# Side-chain substitutions in a minibinder against a Bacteroidaceae acyltransferase

Target acyltransferase: MAIGRFSQIYALQSIIIEDGVLMAENTLISDNTHTFTDITTPVRDQDIKPLGNVVIGSGTWIGRNVVVNGCKIGRNCIIGAYTFLKKDIPDYCVVVGNPARIVKRYNPQSGQWEKTDKDGNFINE

Starting minibinder, 93 residues: DDENEELLAELGLQPPPPSPKGKNYYNLVKLEFEDGDEVTFIAYEDKKGRVVLELVDKKGNTRLMSSSERRKIIRKLRARKLKRLTVVNKKFQ

Predicted complex (target, then binder):
């Protein structure tokens, strides 16, 4: 695997990066957040809690300046530059944007990368 | 030690954030290499705020990581021979 320069891995619970992952420059991987539900206390003084364990599945390419917050990314995904991830991504997806959306997915029935809706459902007509 | 910080920078790891409780925490790091070699170490800040790296053996005992061990790990990381990275935050007790 390769971890690009200026990338940051901040684990409060568990972060796992699998085989063949390419992390480009300035990626941020975090599994935690501050609570903010107590309106009588500054947020910085509230507890830190897990968002969820992070797994970056084998062969996935994390583009530069991507943020991964408390979610699991499947195998052989392509995460476009500047994407903000906070939901799990299935295997073999192309993901872009903030909010993040799936735009393509490998379809094993056709053997091709095909367009999807934002949730990874194929939209072939 | 600049060399300890260099290894963490190769992995993108940073010391736990400062807090009254942050000094009681460490990162448990497991490196699995393509040749089947595995390295487990802990990373933390000492009382002077210096980064300390300690190797963890199969029985859970720790010892300071030597400069030669650190350089070997850095060379393997730069050669892209790392297969899997696991990072867990734990409390000293």
């Amino acid at each position: 695997m390769a971890i690009g320069r200026f990338s940051q891995i901040y684990a409060l619970q568990s972060i796992i990066i699998e085989d063949g992952v390419l992390m480009a420059e300035n990626t941020l991987i975090s599994d935690n957040t501050h609570t903010f539900t107590d309106i009588t206390t500054p947020v910085r003084d509230q507890d830190i809690k897990p968002l969820g364990n992070v797994v970056i599945g084998s062969g996935t390419w994390i583009g530069r300046n991507v943020v991964v917050n408390g979610c699991k990314i499947g195998r052989n995904c392509i995460i476009g530059a500047y994407t903000f991830l906070k939901k799990d991504i299935p295997d073999y997806c192309v993901v872009v944007g903030n909010p993040a959306r799936i735009v393509k997915r490998y379809n094993p029935q056709s053997g091709q990368w095909e367009k999807t809706d934002k949730d990874g459902n194929f939209i072939n007509e | 030690d600049d060399e300890n910080e260099e290894l963490l920078a190769e992995l993108g790891l940073q010391p736990p954030p400062p807090s009254p409780k942050g000094k009681n925490y460490y990162n448990l790091v497991k490196l699995e290499f393509e040749d089947g070699d595995e390295v487990t170490f802990i990373a933390y800040e000492d009382k002077k705020g210096r980064v300390v790296l300690e190797l963890v053996d199969k029985k859970g005992n720790t010892r300071l990581m030597s400069s030669s061990e650190r350089r070997k790990i850095i060379r393997k990381l730069r050669a892209r021979k790392l297969k899997r990275l696991t990072v867990v935050n734990k409390k000293f007790q």

The site lay mainly within target residues 1–20. The binder's fifth strand made backbone hydrogen bonds to target I15, I17 and D19, while a binder loop met target Q8 and I9. All structures and binding changes described here were computed, not measured.

Each trial substituted binder residues in the running best, initially the starting design, and was compared with it.

## Trial 1

L85F and T86N altered the fifth strand, where L85 packed against target M1 and I17, and T86 against I16. The pair seemed to diminish predicted affinity and was discarded. F85 additionally reached target I3 and I9, but binder R84 stopped packing against target E18. The ring may have crowded the interface.

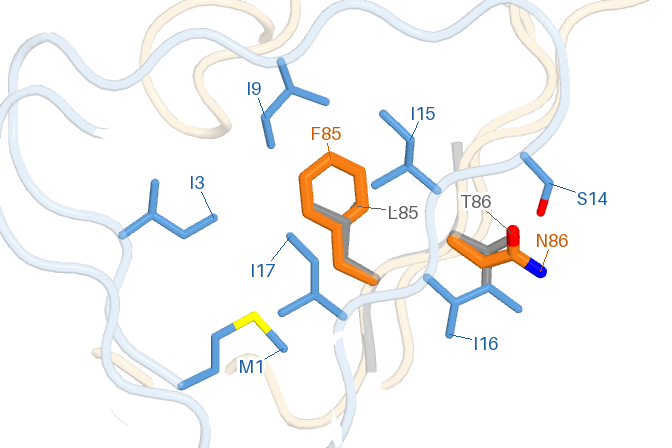
L85F and T86N near target M1, I3, I9, I16 and I17, with old side chains gray, new ones orange and target residues blue. Dashes in these pictures mark polar contacts in a single prediction; the discussion ignores those that don't recur across predictions.

## Trial 2

R80K and L82I changed loop residues touching target A2 and M1, respectively. R84N replaced the salt-bridge partner of target E18, and L85I the leucine against M1 and I17. Together they decreased predicted affinity and were dropped. The salt bridge disappeared and I85 no longer packed against target I17; either loss could have mattered.

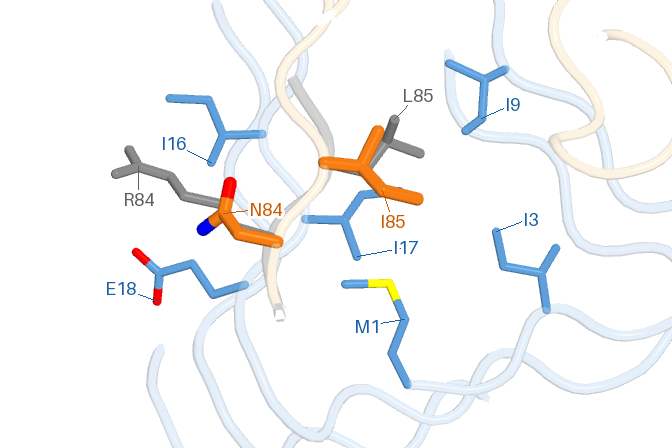
L85I and R84N near target M1, I16, I17 and E18.

## Trial 3

R84N again replaced the arginine at target E18, while V87W enlarged the strand residue against target A11. The modelled effect was detrimental, so neither was kept. W87 also reached target L12 and Q13, and N84 hydrogen-bonded to the D19 backbone, apparently without compensating for the missing charge pair.

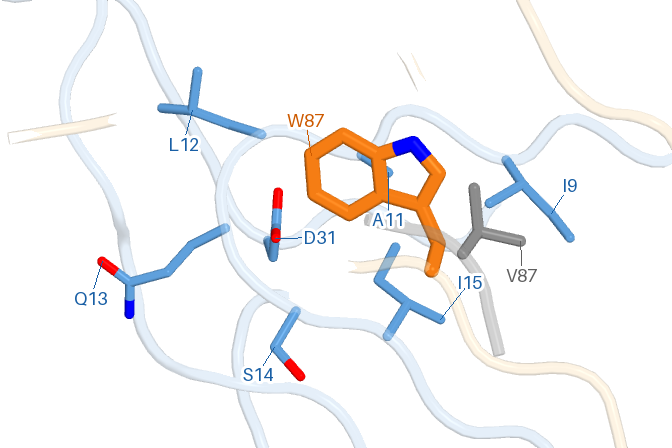
V87W near target A11, L12 and Q13.

## Trial 4

R80Y and L82E changed the loop beside target A2 and M1. V88F and N89F changed strand residues that grazed target Q13 and S14 and rested against L12, respectively. Predicted affinity fell sharply, and the set was discarded. No reliable binding arrangement emerged, leaving the cause unresolved.

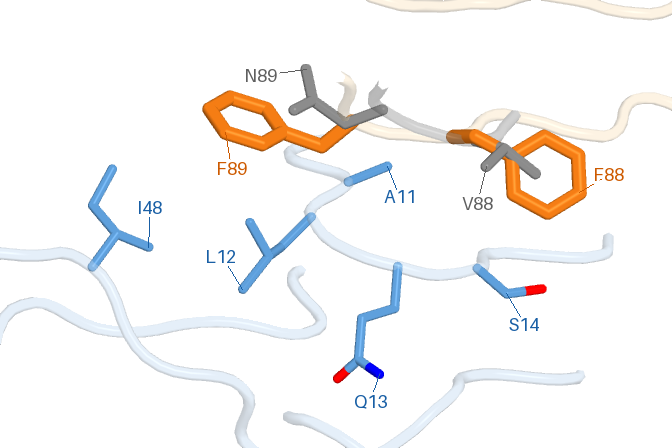
N89F and V88F near target L12, Q13 and S14.

## Trial 5

L11Y replaced a helix residue grazing target I3 and I9, while Q14E, R80H and L82F changed loop residues touching Q8, A2 and M1, respectively. These changes greatly decreased predicted affinity and were dropped. The binder could not be placed confidently, so contacts offered no explanation.

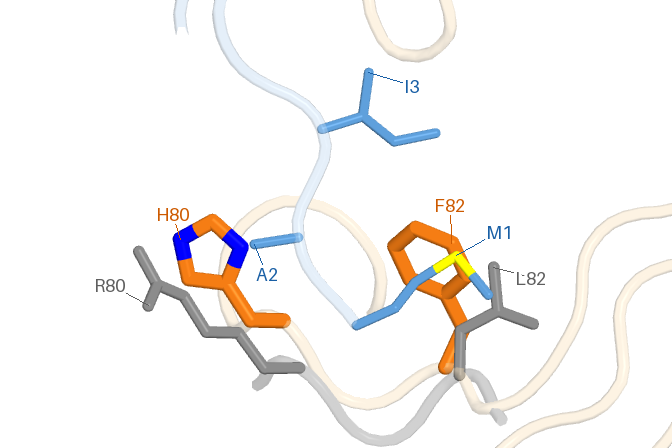
L82F and R80H near target M1, A2 and I3.

## Trial 6

E3L and E10V altered the first helix, where only E10 brushed the target, at I3. T86I and V88T changed strand residues against target I16 and near Q13 and S14, respectively. The predicted effect was favorable, and all four entered the running best.

I86 kept the contact with target I16, T88 settled against S14, and binder N27 hydrogen-bonded to the target A11 backbone. Isoleucine favors strands and plausibly suited its nonpolar neighbor, though no substitution could be credited alone.

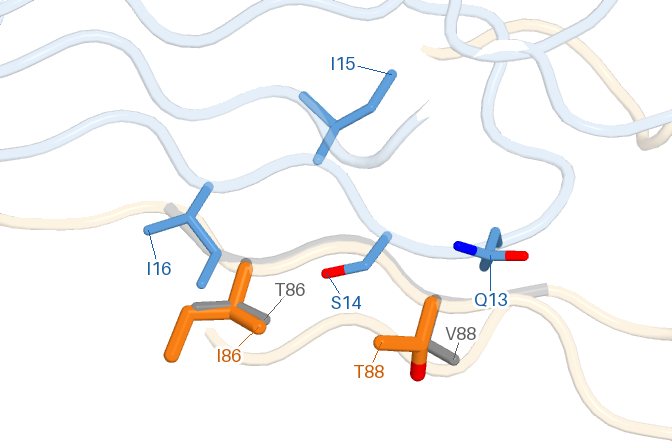
T86I and V88T near target Q13, S14 and I16.

## Trial 7

L11R replaced the leucine grazing target I3 and I9, and I86W the isoleucine against I16. The pair seemed to diminish predicted affinity and was discarded. R11 packed against target I3 and W86 hydrogen-bonded to S14, but binder Q14 and N27 lost their bonds to the target backbone, perhaps outweighing those gains.

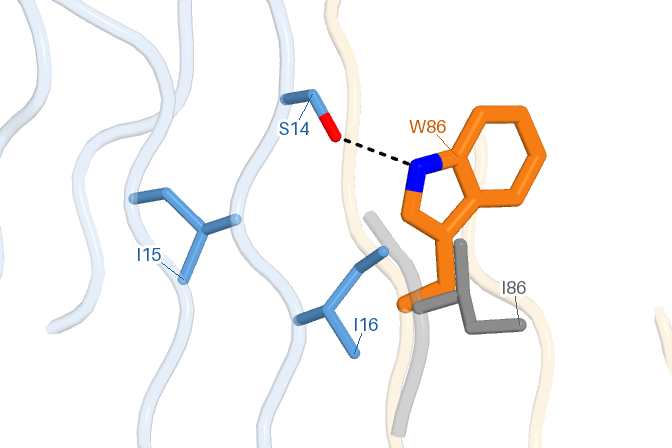
I86W near target S14, I15 and I16.

## Trial 8

K83E, L85W, I86L and N89A changed strand residues packing against target D19, M1 and I17, I16, and L12, respectively. They sharply decreased predicted affinity and were dropped. W85 reached target I3 and I9, but the salt bridge to E18 vanished. Excess bulk and an acid beside target D19 were plausible liabilities.

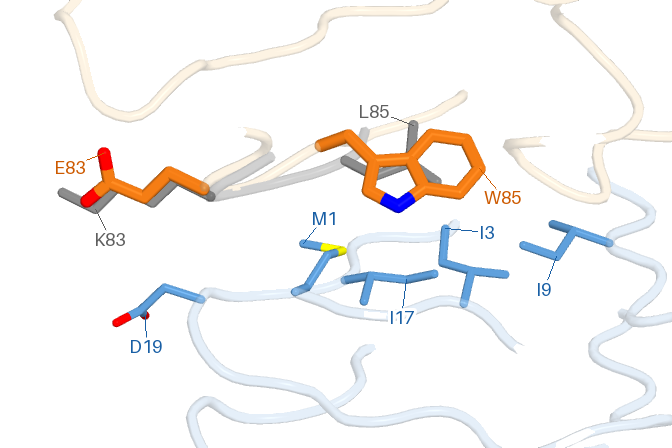
L85W and K83E near target M1, I3, I9, I17 and D19.

## Trial 9

Q14E changed the loop residue now lying along target Q8, I9 and Y10, and P20E a proline skimming D45 and Q46. L85A and I86W changed the side chains against target M1 and I17, and I16, respectively. The computed effect was strongly detrimental, and none was retained. E14 hydrogen-bonded to target Q8 but lost its packing, and A85 kept only its backbone bond, probably leaving a nonpolar gap.

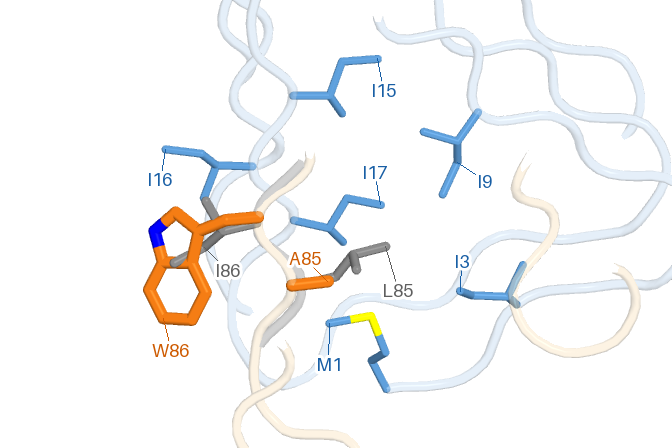
L85A and I86W near target M1, I16 and I17.

## Trial 10

Q14E and L85A, at target Q8–Y10 and at M1 and I17, were combined with N27R and R84K. N27 had bonded to the target A11 backbone, and R84 to E18. The set seemed to diminish predicted affinity greatly and was discarded. All those contacts were lost or loosened, except the backbone bond at 85. Although still positive, K84 lay against target I16 without a salt bridge.

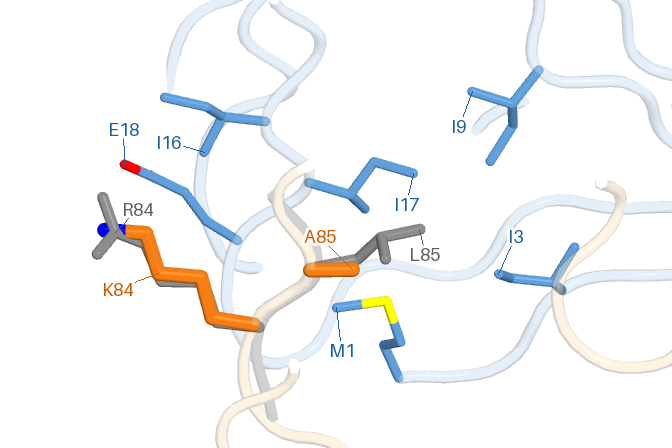
L85A and R84K near target M1, I16, I17 and E18.

## Trial 11

L11Q replaced the helix leucine near target I3 and I9, and P17S a loop proline brushing I48. The changes decreased predicted affinity and were dropped. Q11 packed against target I3 and binder K21 paired with target D47, but binder N27 lost its backbone partner, which may have cost more.

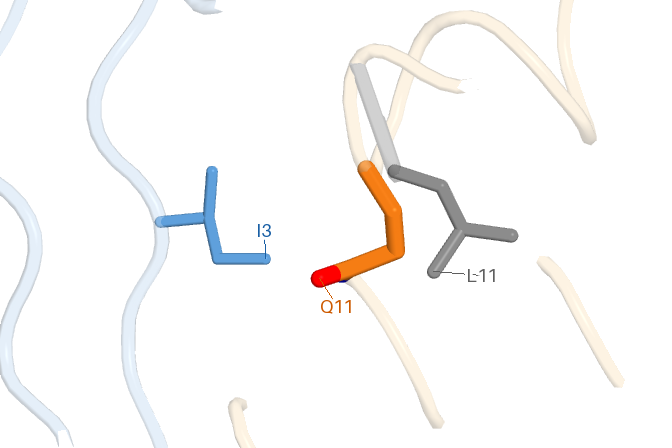
L11Q beside target I3.

## Trial 12

L11E altered the same position near target I3 and I9, while P15K replaced a proline without lasting contact. The predicted effect was detrimental, so neither was kept. E11 met target I3 and K15 grazed Y10. Binder N27 again lost its hydrogen bond, as with arginine and glutamine at 11, suggesting that polar replacements disturbed the fit.

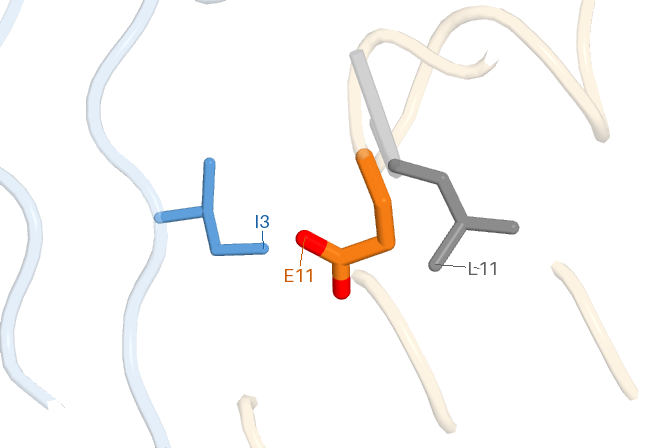
L11E beside target I3.

## Trial 13

G12L replaced a loop glycine backbone-bonded to target I9, and P20I the proline near D45 and Q46. K83E and L85Y changed the residues at target D19 and at M1 and I17. Predicted affinity dropped steeply, and the set was discarded. With no dependable model of the complex, the cause remained unclear.

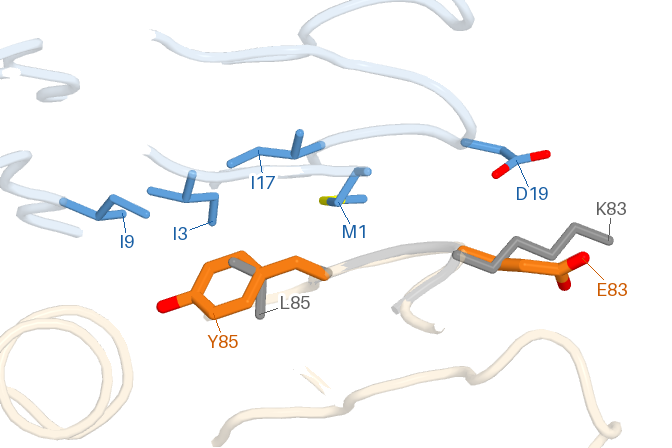
L85Y and K83E near target M1, I17 and D19.

## Trial 14

V87T replaced the valine against target A11, and N89V the asparagine that touched L12 and backbone-bonded to Q13. The pair greatly decreased predicted affinity and was dropped. V89 reached target A11 but lost the Q13 bond, while T87 lost its A11 packing. Binder N27 also released the target backbone. The strand's end probably fitted less securely.

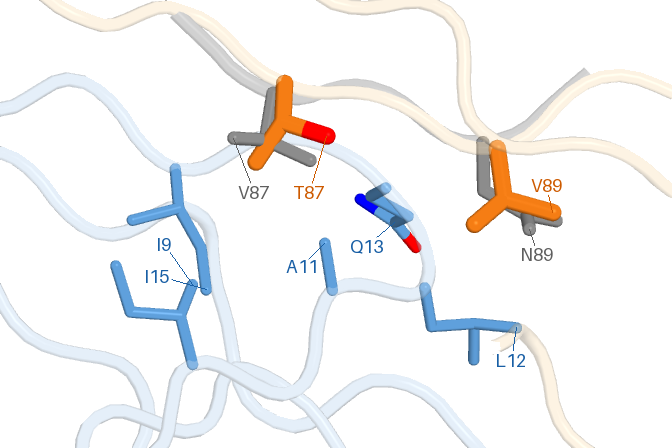
V87T and N89V near target A11, L12 and Q13.

## Trial 15

Q14K changed the residue along target Q8–Y10, and P18S a loop proline with no persistent contact. The modelled effect was essentially neutral, and the running best stood. K14 retained packing with target Q8 and Y10 and the I9 backbone bond, suggesting that lysine could stand in for glutamine.

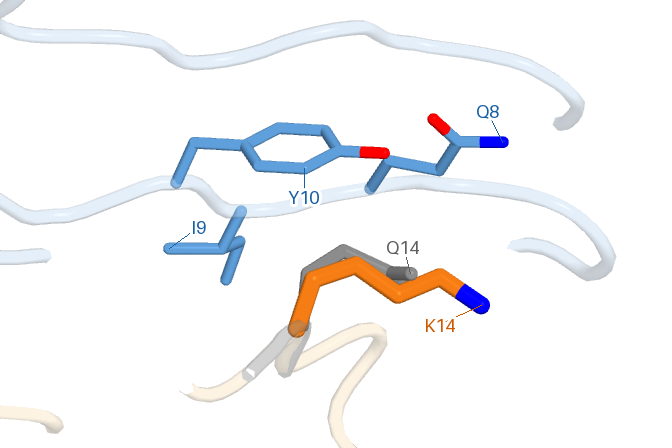
Q14K near target Q8, I9 and Y10.

## Trial 16

K23P, K72E and I74M changed residues without steady target contacts, while T88V replaced the threonine against target S14. They seemed to leave predicted affinity intact and were not adopted. V88 only grazed target Q13 and S14, so threonine's closer packing appeared dispensable here.

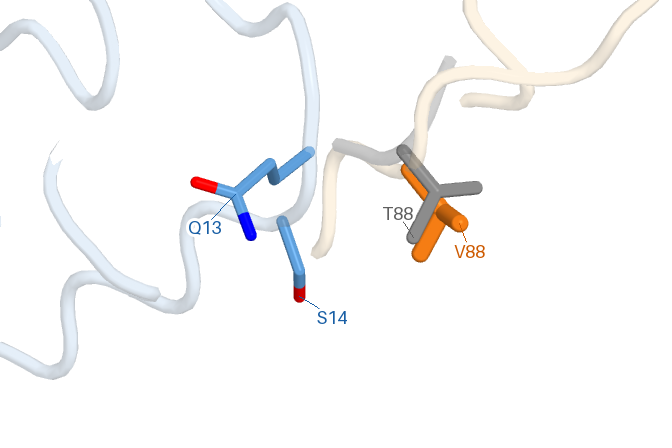
T88V near target Q13 and S14.

## Trial 17

P20G replaced the proline skimming target D45 and Q46, and T88E the threonine against S14. The changes did not appreciably alter predicted affinity and were not carried forward. G20 made no lasting contact and E88 merely brushed target Q13 and S14, suggesting that the old contacts contributed little.

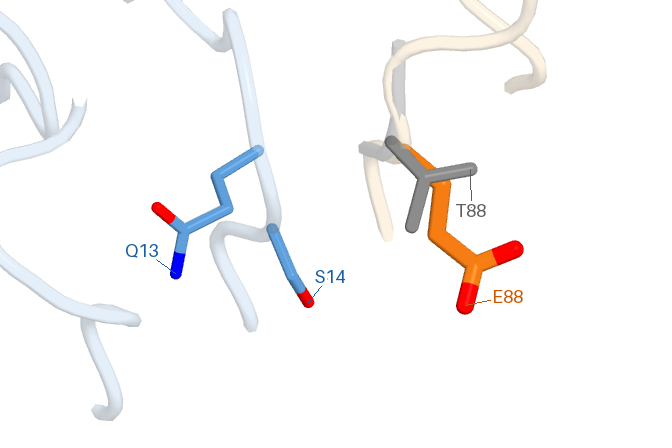
T88E near target Q13 and S14.

## Trial 18

Y25S changed a first-strand residue without steady target contact, and T88N the threonine against target S14. The predicted effect was favorable, and both entered the running best. N88 hydrogen-bonded to target S14, and binder L13 packed against target I9. Pairing an amide with serine plausibly helped, although Y25S may have contributed indirectly.

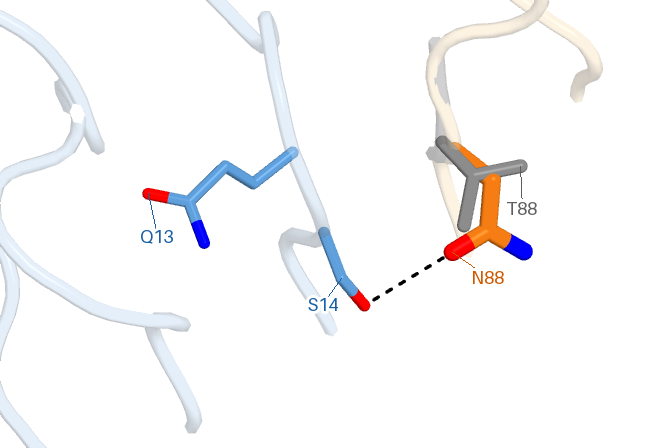
T88N near target Q13 and S14.

## Trial 19

L85R replaced the leucine against target M1 and I17, and I86V shortened the side chain against I16. The pair seemed to diminish predicted affinity sharply and was discarded. V86 kept its contact, but R85 retained only its backbone bond, and binder L13 and Q14 lost packing with target I9 and Q8. A charge probably suited this nonpolar patch poorly.

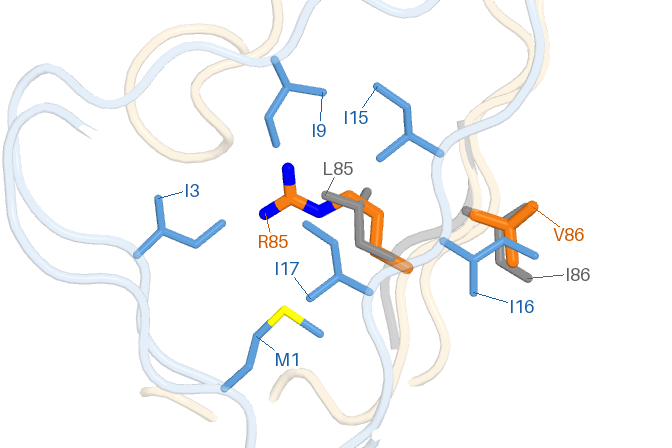
L85R and I86V near target M1, I16 and I17.

## The final design and what the target wants

The best design came from trial 18 and carried E3L, E10V, Y25S, T86I and V88N relative to the start. Its predicted binding was far better, with a confidently modelled interface.

Final minibinder: DDLNEELLAVLGLQPPPPSPKGKNSYNLVKLEFEDGDEVTFIAYEDKKGRVVLELVDKKGNTRLMSSSERRKIIRKLRARKLKRLIVNNKKFQ

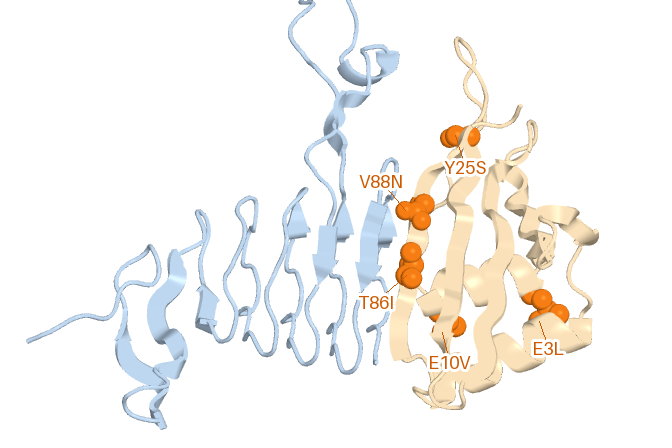
The final complex, with the target pale blue, the binder pale orange and side chains differing from the start as orange spheres.

The predictions favored a binder strand hydrogen-bonded along the backbone of target Q13–D19. Its side chains matched their neighbors: K83 beside acidic target D19, R84 paired with E18, L85 against M1 and I17, I86 against I16, V87 against A11, and N89 against L12. Binder position 88 tolerated several residues, with asparagine offering a hydrogen bond to target S14. Around the strand, binder G12, Q14 and N27 bonded to the target backbone at I9 and A11, while binder L82 held target M1.

Because substitutions came in groups, individual preferences remain inferences. Every design replacing binder L85 had poorer predicted binding, whether the newcomer was smaller, differently branched, aromatic or charged. The predictions also argued against replacing binder R84 or V87, placing an acid at 83, or making 11 polar. They favored preserving backbone pairing and closely fitted side chains over adding bulk to reach more of the target.